Mutating a nanobody against a Cutibacterium nitrate ABC transporter protein

The target, the ABC protein of a Cutibacterium nitrate ABC superfamily transporter, or possibly one domain of it: MLIQRANVTDIWFEDDEALVIVDDAIFRLSPLAVAIWDVLETPLEFDELGRELEALVGPPPDGTLTEALTSFVGTMTLNGILMKT

The starting nanobody, numbered sequentially along the chain: EVQLVESGGGVVQPGGSLRLSCAASGFTFSDYWMYWYRQAAGIERELIAAISTRGGAWYVDSVKGRFTISRDNSENTMYLQMNSLRAEDTGLYYCARPANDDEDIEILSPENLSWGQGTLVTVSS

Here is the predicted structure of the unmutated complex.
């Protein structure tokens, strides 16, 4: 199963954050969510995404990157920012 | 408590200008991205401009080049300079702040925002 960027209406980057518009829905992405977006320049499997993200931002303090990543990908997918194929 | 007070609305001819203000209190204004929304009669509120904590600005296409968002963190005030106004700009204008600032993905739907009461802009010939 691949994870990739969805076709959003607009995205605007400001520093290491972003504003994303999906139809009428609007989101502000913090730096970690932007990092996930950036890593997904190409579609990736979940495990690949986790490795690329950790290489970019470093491991989490408690070593639970998988739980955090599952939550972010889930929220971003539910809201149409990412998609699974 | 969080309060947002819009002002500066009025009646203006097409091609005219208005400057809206949003006075903020009850929170650390400089820590928040701030937003202008507008609502035409019978339509849902739409985001028209956003401003980051550092003053970077985003605009919806329909107002680009005509509207300028700005902020004065020392006065806890956000502004919207509206030039070249058109009839379709008529509506209630609201400033908004996110209800929370601790989420990595912040949903900016009406139920998740703090709002002012709005200021009316009427563009009529």
């Amino acid at each position: 199963m691949l994870i990739q960027r969805a076709n959003v209406t607009d995205i605007w980057f400001e520093d290491d954050e972003a504003l994303v518009i999906v139809d009428d829905a609007i989101f502000r992405l913090s730096p970690l969510a932007v990092a996930i977006w950036d890593v997904l320049e190409t579609p990736l499997e979940f495990d690949e995404l986790g490795r690329e993200l950790e290489a970019l931002v470093g491991p989490p303090p408690d070593g639970t990157l998988t739980e955090a990543l599952t939550s972010f990908v889930g929220t971003m997918t539910l809201n149409g920012i990412l998609m699974k194929t | 408590e969080v309060q947002l007070v819009e002002s500066g609305g009025g009646v203006v001819q097409p091609g005219g200008s208005l400057r809206l203000s949003c006075a903020a209190s009850g929170f650390t204004f400089s820590d928040y991205w701030m937003y202008w929304y507008r609502q035409a009669a019978g339509i849902e509120r739409e985001l028209i401009a956003a401003i980051s904590t550092r003053g970077g600005a985003w605009y919806v296409d329909s107002v680009k080049g005509r509207f300028t968002i700005s902020r004065d963190n020392s006065e806890n005030t956000m502004y919207l300079q509206m030039n070249s106004l058109r009839a379709e700009d008529t509506g209630l204008y609201y400033c908004a702040r996110p209800a929370n600032d601790d989420e990595d993905i912040e949903i900016l739907s009406p139920e998740n925002l703090s709002w002012g009461q709005g200021t009316l802009v009427t563009v009529s010939s």

The site is a set of strands with helices alongside. Nanobody CDR1 and CDR2 cover target W12, E14 and L19, while CDR3 pairs its backbone with target I26, R28 and S30 and reaches the helices around target F72. Residues belong to the nanobody unless marked as the target's. All structures and binding outcomes here are predicted, not measured.

1. Y35K changes a CDR1 tyrosine that grazes target L19 and R28, and D104Y a CDR3 aspartate that hydrogen-bonds to target S30 and rests against F72. With both introduced, predicted binding weakens greatly relative to the start. No reliable pose emerges, so there are no new contacts to explain why.

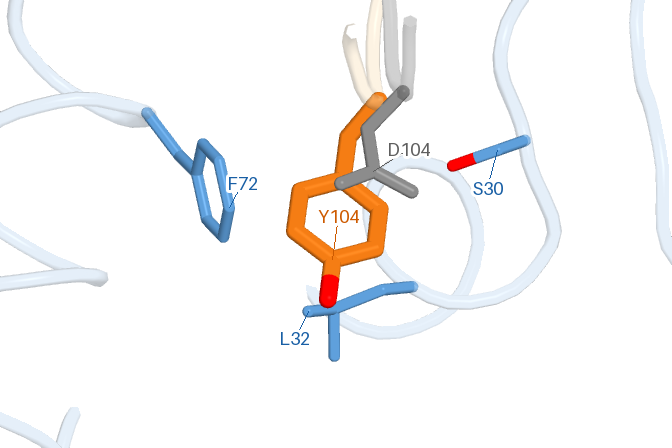
D104Y beside target S30, L32 and F72, with the old side chain gray, the new one orange and target residues blue. Dashes in these pictures mark polar contacts in a single prediction; the text follows the consensus of the predictions, so the two can differ.

2. W58F replaces a CDR2 tryptophan that hydrogen-bonds to target D10 and covers W12, L19 and I21; E103D shortens a CDR3 glutamate that skims target R28 and S30. Together they have essentially no effect on predicted binding, and the start remains the current lead. F58 keeps the hydrophobic contacts without the hydrogen bond, suggesting that the bond is dispensable.

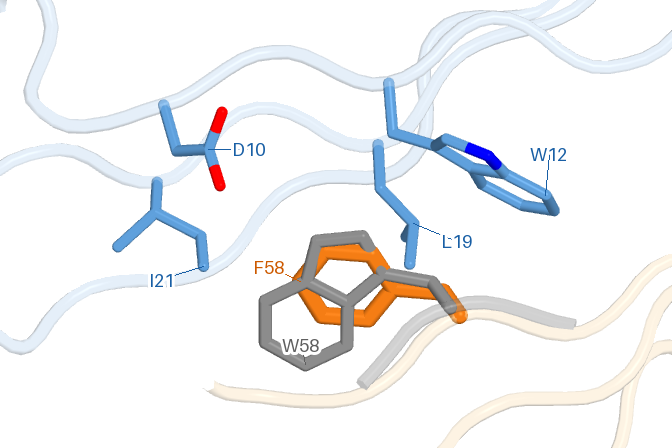
W58F among target D10, W12, L19 and I21.

3. A57S alters a CDR2 residue just brushing target W12, and D102P a CDR3 residue with no stable contact. Relative to the current lead, predicted binding improves, and both mutations carry forward. S57 stays peripheral, but the backbones of P102 and D104 now hydrogen-bond to target R28, and that of E103 to target S30. D104 gives up its backbone bonds to target S30 and its contact with target F72. Proline restricts the backbone and may favor this arrangement.

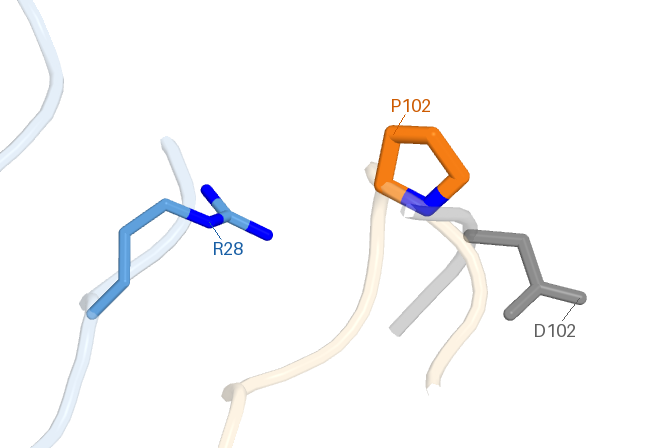
D102P beside target R28.

4. E106Y and L108W enlarge two CDR3 residues that pair with the target's backbone. E106 also salt-bridges target R28, and L108 lies against target I26 and F27. Predicted binding suffers. The pose shifts, with Y106 meeting target F72 and W108 meeting target F27, L29, T75 and M76. The new packing apparently cannot repay the lost strand pairing and salt bridge.

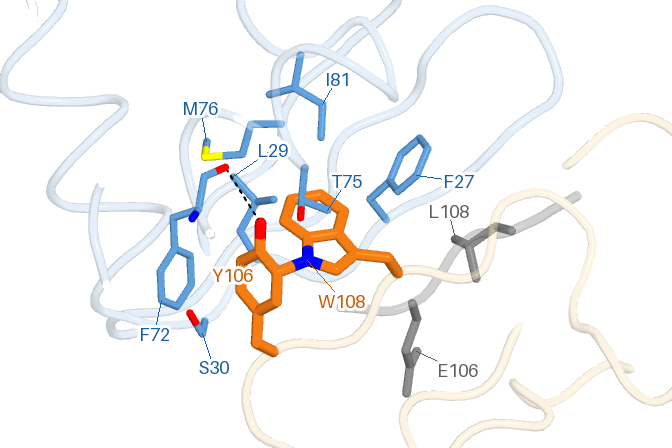
E106Y and L108W near target F27, L29, F72, T75 and M76, with the old binder laid onto the new pose.

5. W33H shrinks a CDR1 tryptophan that touches target W12, E14, A18, L19 and R28 and hydrogen-bonds to E17; P102T replaces the proline bonded to target R28. After these mutations, the binder is expected to hold far more loosely than the current lead. No pose can be trusted. Losing the broad indole surface is a plausible cause, though the loop change could contribute.

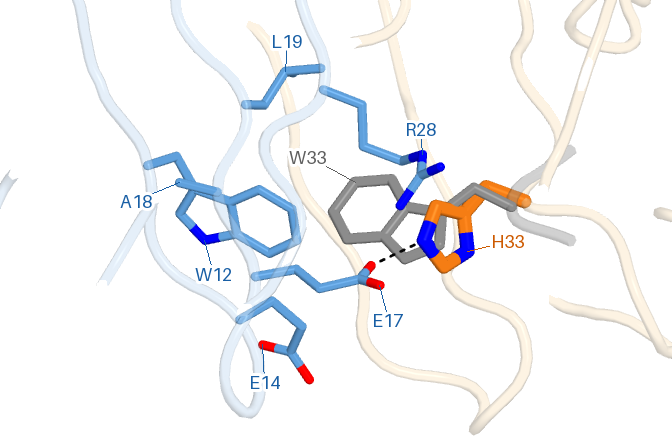
W33H among target W12, E14, E17, A18, L19 and R28.

6. Y35L removes the ring grazing target L19 and R28, and L108I moves the branch point of the side chain on target I26 and F27. With this pair, modelled binding weakens. L35 makes no lasting contact, while I108 keeps its strand pairing but trades target F27 for R28. The backbone bonds from residues 102–104 disappear, suggesting that even modest shape changes can unseat the loop.

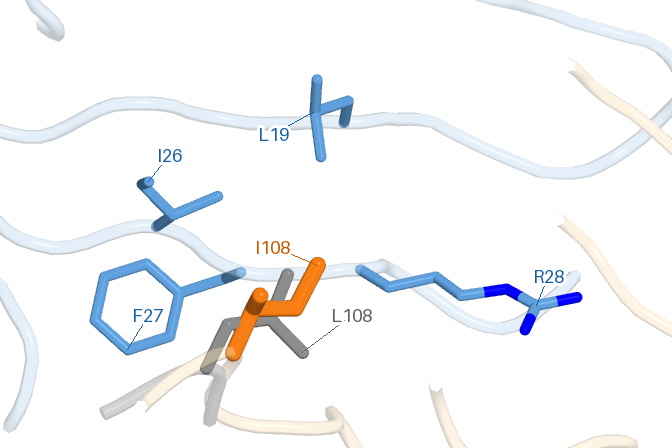
L108I near target L19, I26, F27 and R28.

7. E103T and D104Y replace the acidic residues whose backbones bond to target S30 and R28, respectively. They impair predicted binding. T103 bonds to target R28, and Y104 engages target S30, S71, F72 and T75. However, P102 loses its bond and I105 moves off target A33 and F72, so the tyrosine may be competing with its neighbor for the helical surface.

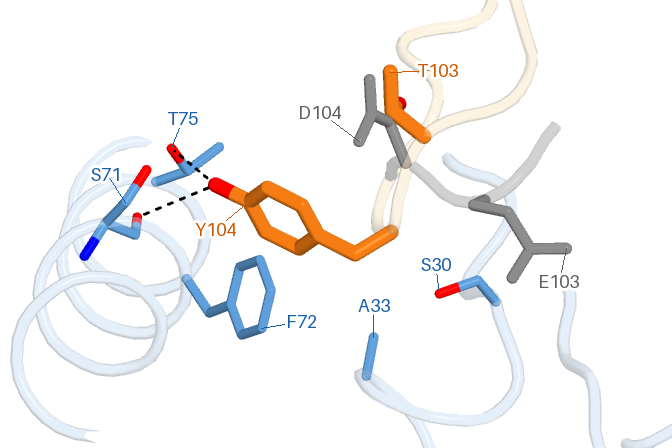
E103T and D104Y near target S30, A33, S71, F72 and T75.

8. A99S changes a CDR3 residue without a regular partner, and P102D restores aspartate where proline bonds to target R28. Against the current lead, computed binding deteriorates. Neither new residue holds a contact, and D104 returns to its original backbone pairing with target S30. This fits the idea that proline sets the loop's shape.

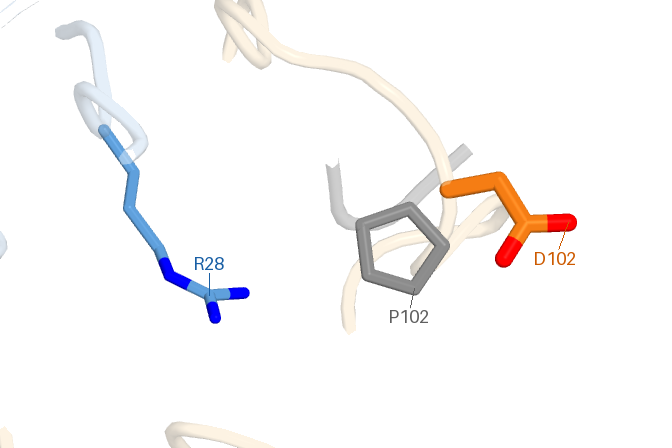
P102D beside target R28.

9. N100G and D101S trim two CDR3 residues, the first without a stable contact and the second only brushing target R28. Here predicted binding improves, and the mutant becomes the current lead. Neither position gains contacts, and R54 in CDR2 loses its salt bridge to target D15, so the contacts do not explain the gain. Glycine might relieve loop strain.

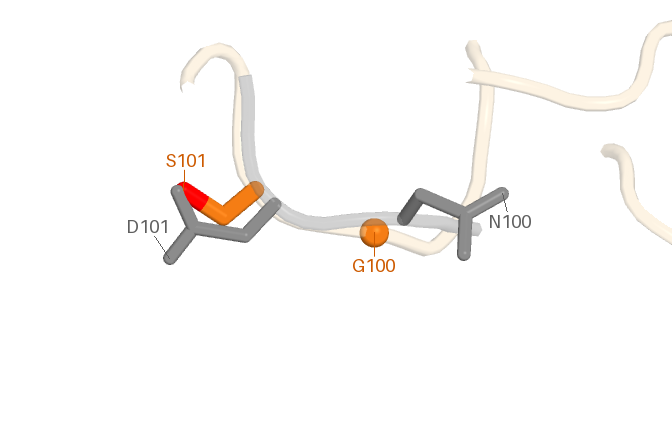
N100G and D101S, with no target residue close enough to draw.

10. G56S adds a side chain where CDR2 skims target W12 and E14, and L108E puts a charge in place of the leucine on target I26 and F27. Afterward, the binder is predicted to hold more loosely. S56 hydrogen-bonds to target E14, and E108 keeps its contacts while adding target R28. Yet P102 and D104 lose their bonds to that arginine, perhaps because glutamate competes for it, and W33 loses its bond to target E17.

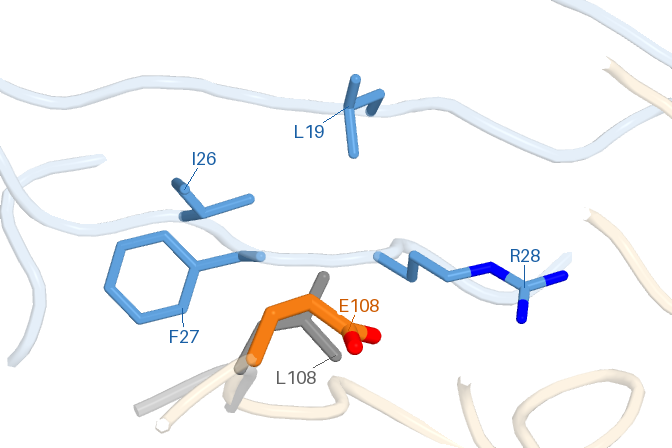
L108E near target L19, I26, F27 and R28.

11. S101D restores the charge at a position grazing target R28, and E103P puts proline where the backbone bonds to target S30. With both in place, expected binding weakens sharply. D101 has no steady partner, and P103 bonds to target R28 while P102 and D104 let go of it. Consecutive prolines may constrain the loop unfavorably.

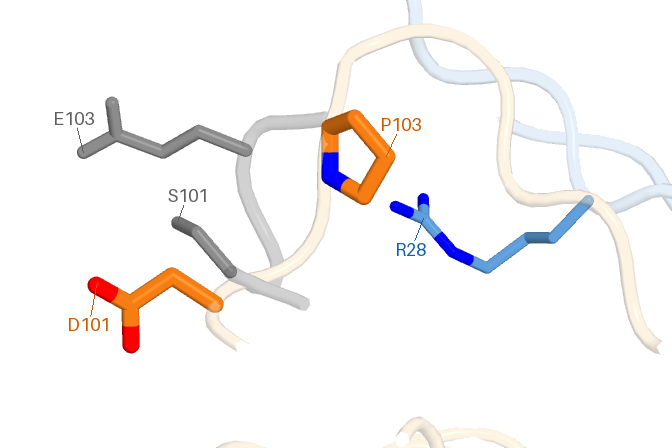
S101D and E103P near target R28, with the old binder laid onto the new pose.

12. I105N puts an amide in place of the isoleucine nestled among target A33, F72, T75 and M76, while E106M removes the charge paired with target R28. The pair severely impairs predicted binding. N105 leaves the helices and merely brushes target R28. M106 retains its backbone pairing and reaches target F27 and T75, but probably cannot replace both a hydrophobic anchor and a salt bridge.

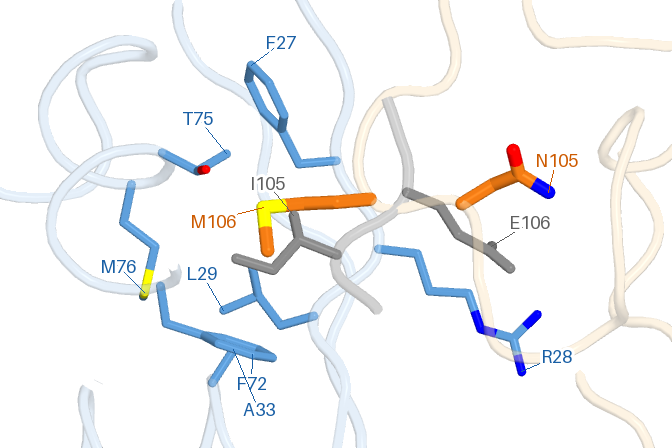
I105N and E106M near target F27, R28, A33, F72, T75 and M76.

13. P102L replaces the proline bonded to target R28, and L108Y the leucine on target I26 and F27. Relative to the current lead, modelled binding deteriorates greatly. L102 makes no stable contact, and Y108 leans on target R28 instead of pairing with I26. As with tryptophan, an aromatic ring at 108 may be too bulky, here compounded by a more flexible loop.

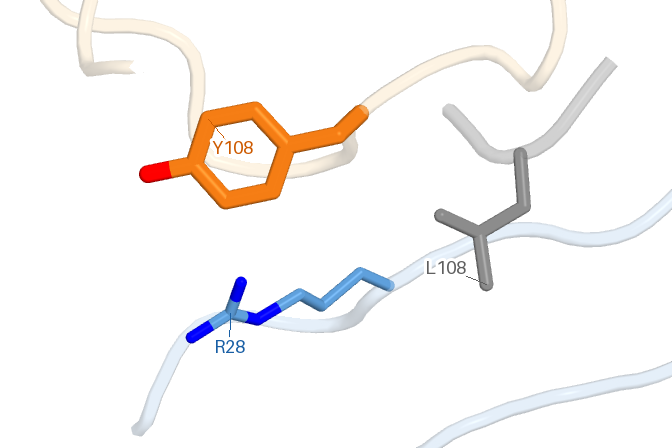
L108Y beside target R28, with the old binder laid onto the new pose.

14. S101R lengthens the residue grazing target R28, and E103G strips the side chain from the one bonded to target S30. Computed binding suffers. The contacts are unchanged and offer no explanation, though extra flexibility or a more positive loop near target R28 could be responsible.

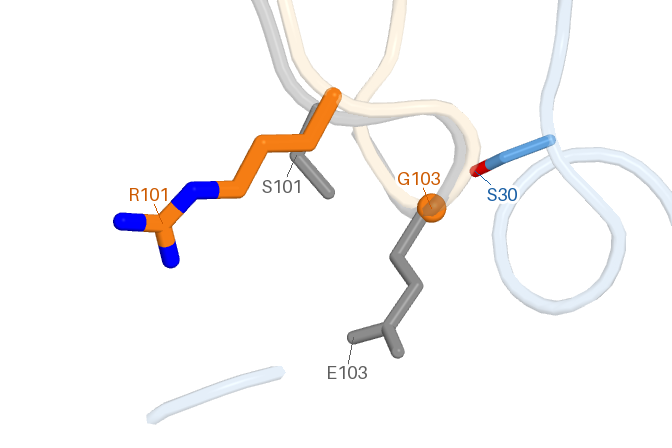
S101R and E103G with target S30.

15. W58Y changes the ring now resting on target W12 and L19, and P102D replaces the proline bonded to target R28. After both, the predicted hold is looser than the current lead's. Y58 keeps that packing and adds target I21 and a hydrogen bond to D10. But D102 approaches the like-charged target E17, and the backbone bonds from 102–104 vanish, making P102D the likelier cause.

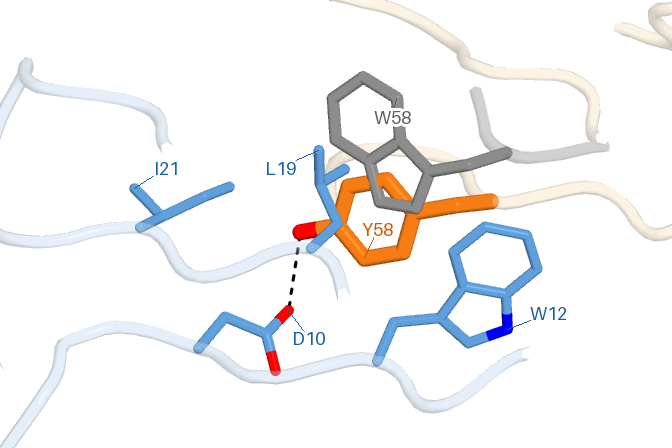
W58Y among target D10, W12, L19 and I21.

16. P98A and L113V shrink residues near opposite ends of CDR3, neither in steady contact with the target. With them introduced, predicted binding improves, and both are kept. Neither new residue engages the target, although R54 regains its salt bridge to target D15. The effect is presumably indirect, through how the loop's base settles.

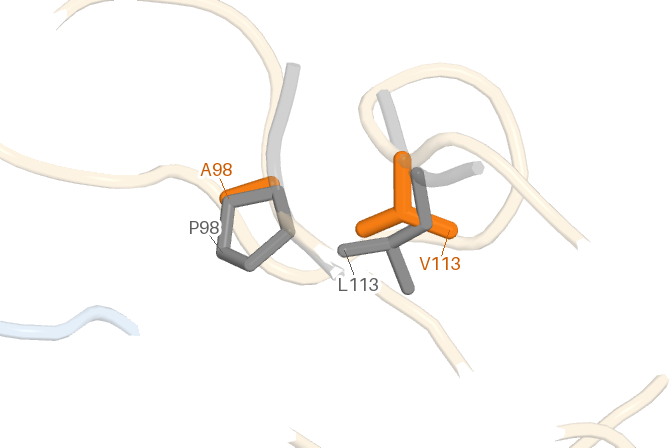
P98A and L113V, with no target residue close enough to draw.

The best design is this last mutant, which carries A57S, P98A, N100G, D101S, D102P and L113V and is predicted to bind far better than the start: EVQLVESGGGVVQPGGSLRLSCAASGFTFSDYWMYWYRQAAGIERELIAAISTRGGSWYVDSVKGRFTISRDNSENTMYLQMNSLRAEDTGLYYCARAAGSPEDIEILSPENVSWGQGTLVTVSS

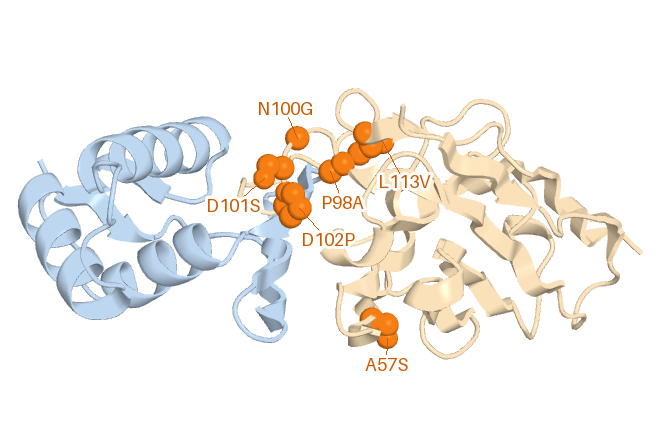
The final complex, with the target pale blue, the binder pale orange and side chains that differ from the start as orange spheres.

Because the mutations came in pairs, individual preferences are inferences. The predictions favor broad aromatics over target W12 and L19: tryptophan at 33, and tryptophan or possibly phenylalanine at 58. Beside them, polar S52 and basic R54 meet target E14 and D15. In CDR3 they favor hydrophobic I105 against the helices, acidic E106 at target R28, and aliphatic I107 and L108 along target F27 and I26, with the strand pairing intact.

They also favor proline at 102, with the backbone of 102–104 presented to target R28 and S30, and smaller residues at 98, 100, 101 and 113. They argue against a polar residue at 105, losing the charge at 106, tyrosine at 104, and bulk, charge or altered branching at 108. Extra contacts tend not to help predicted binding when they disturb this loop.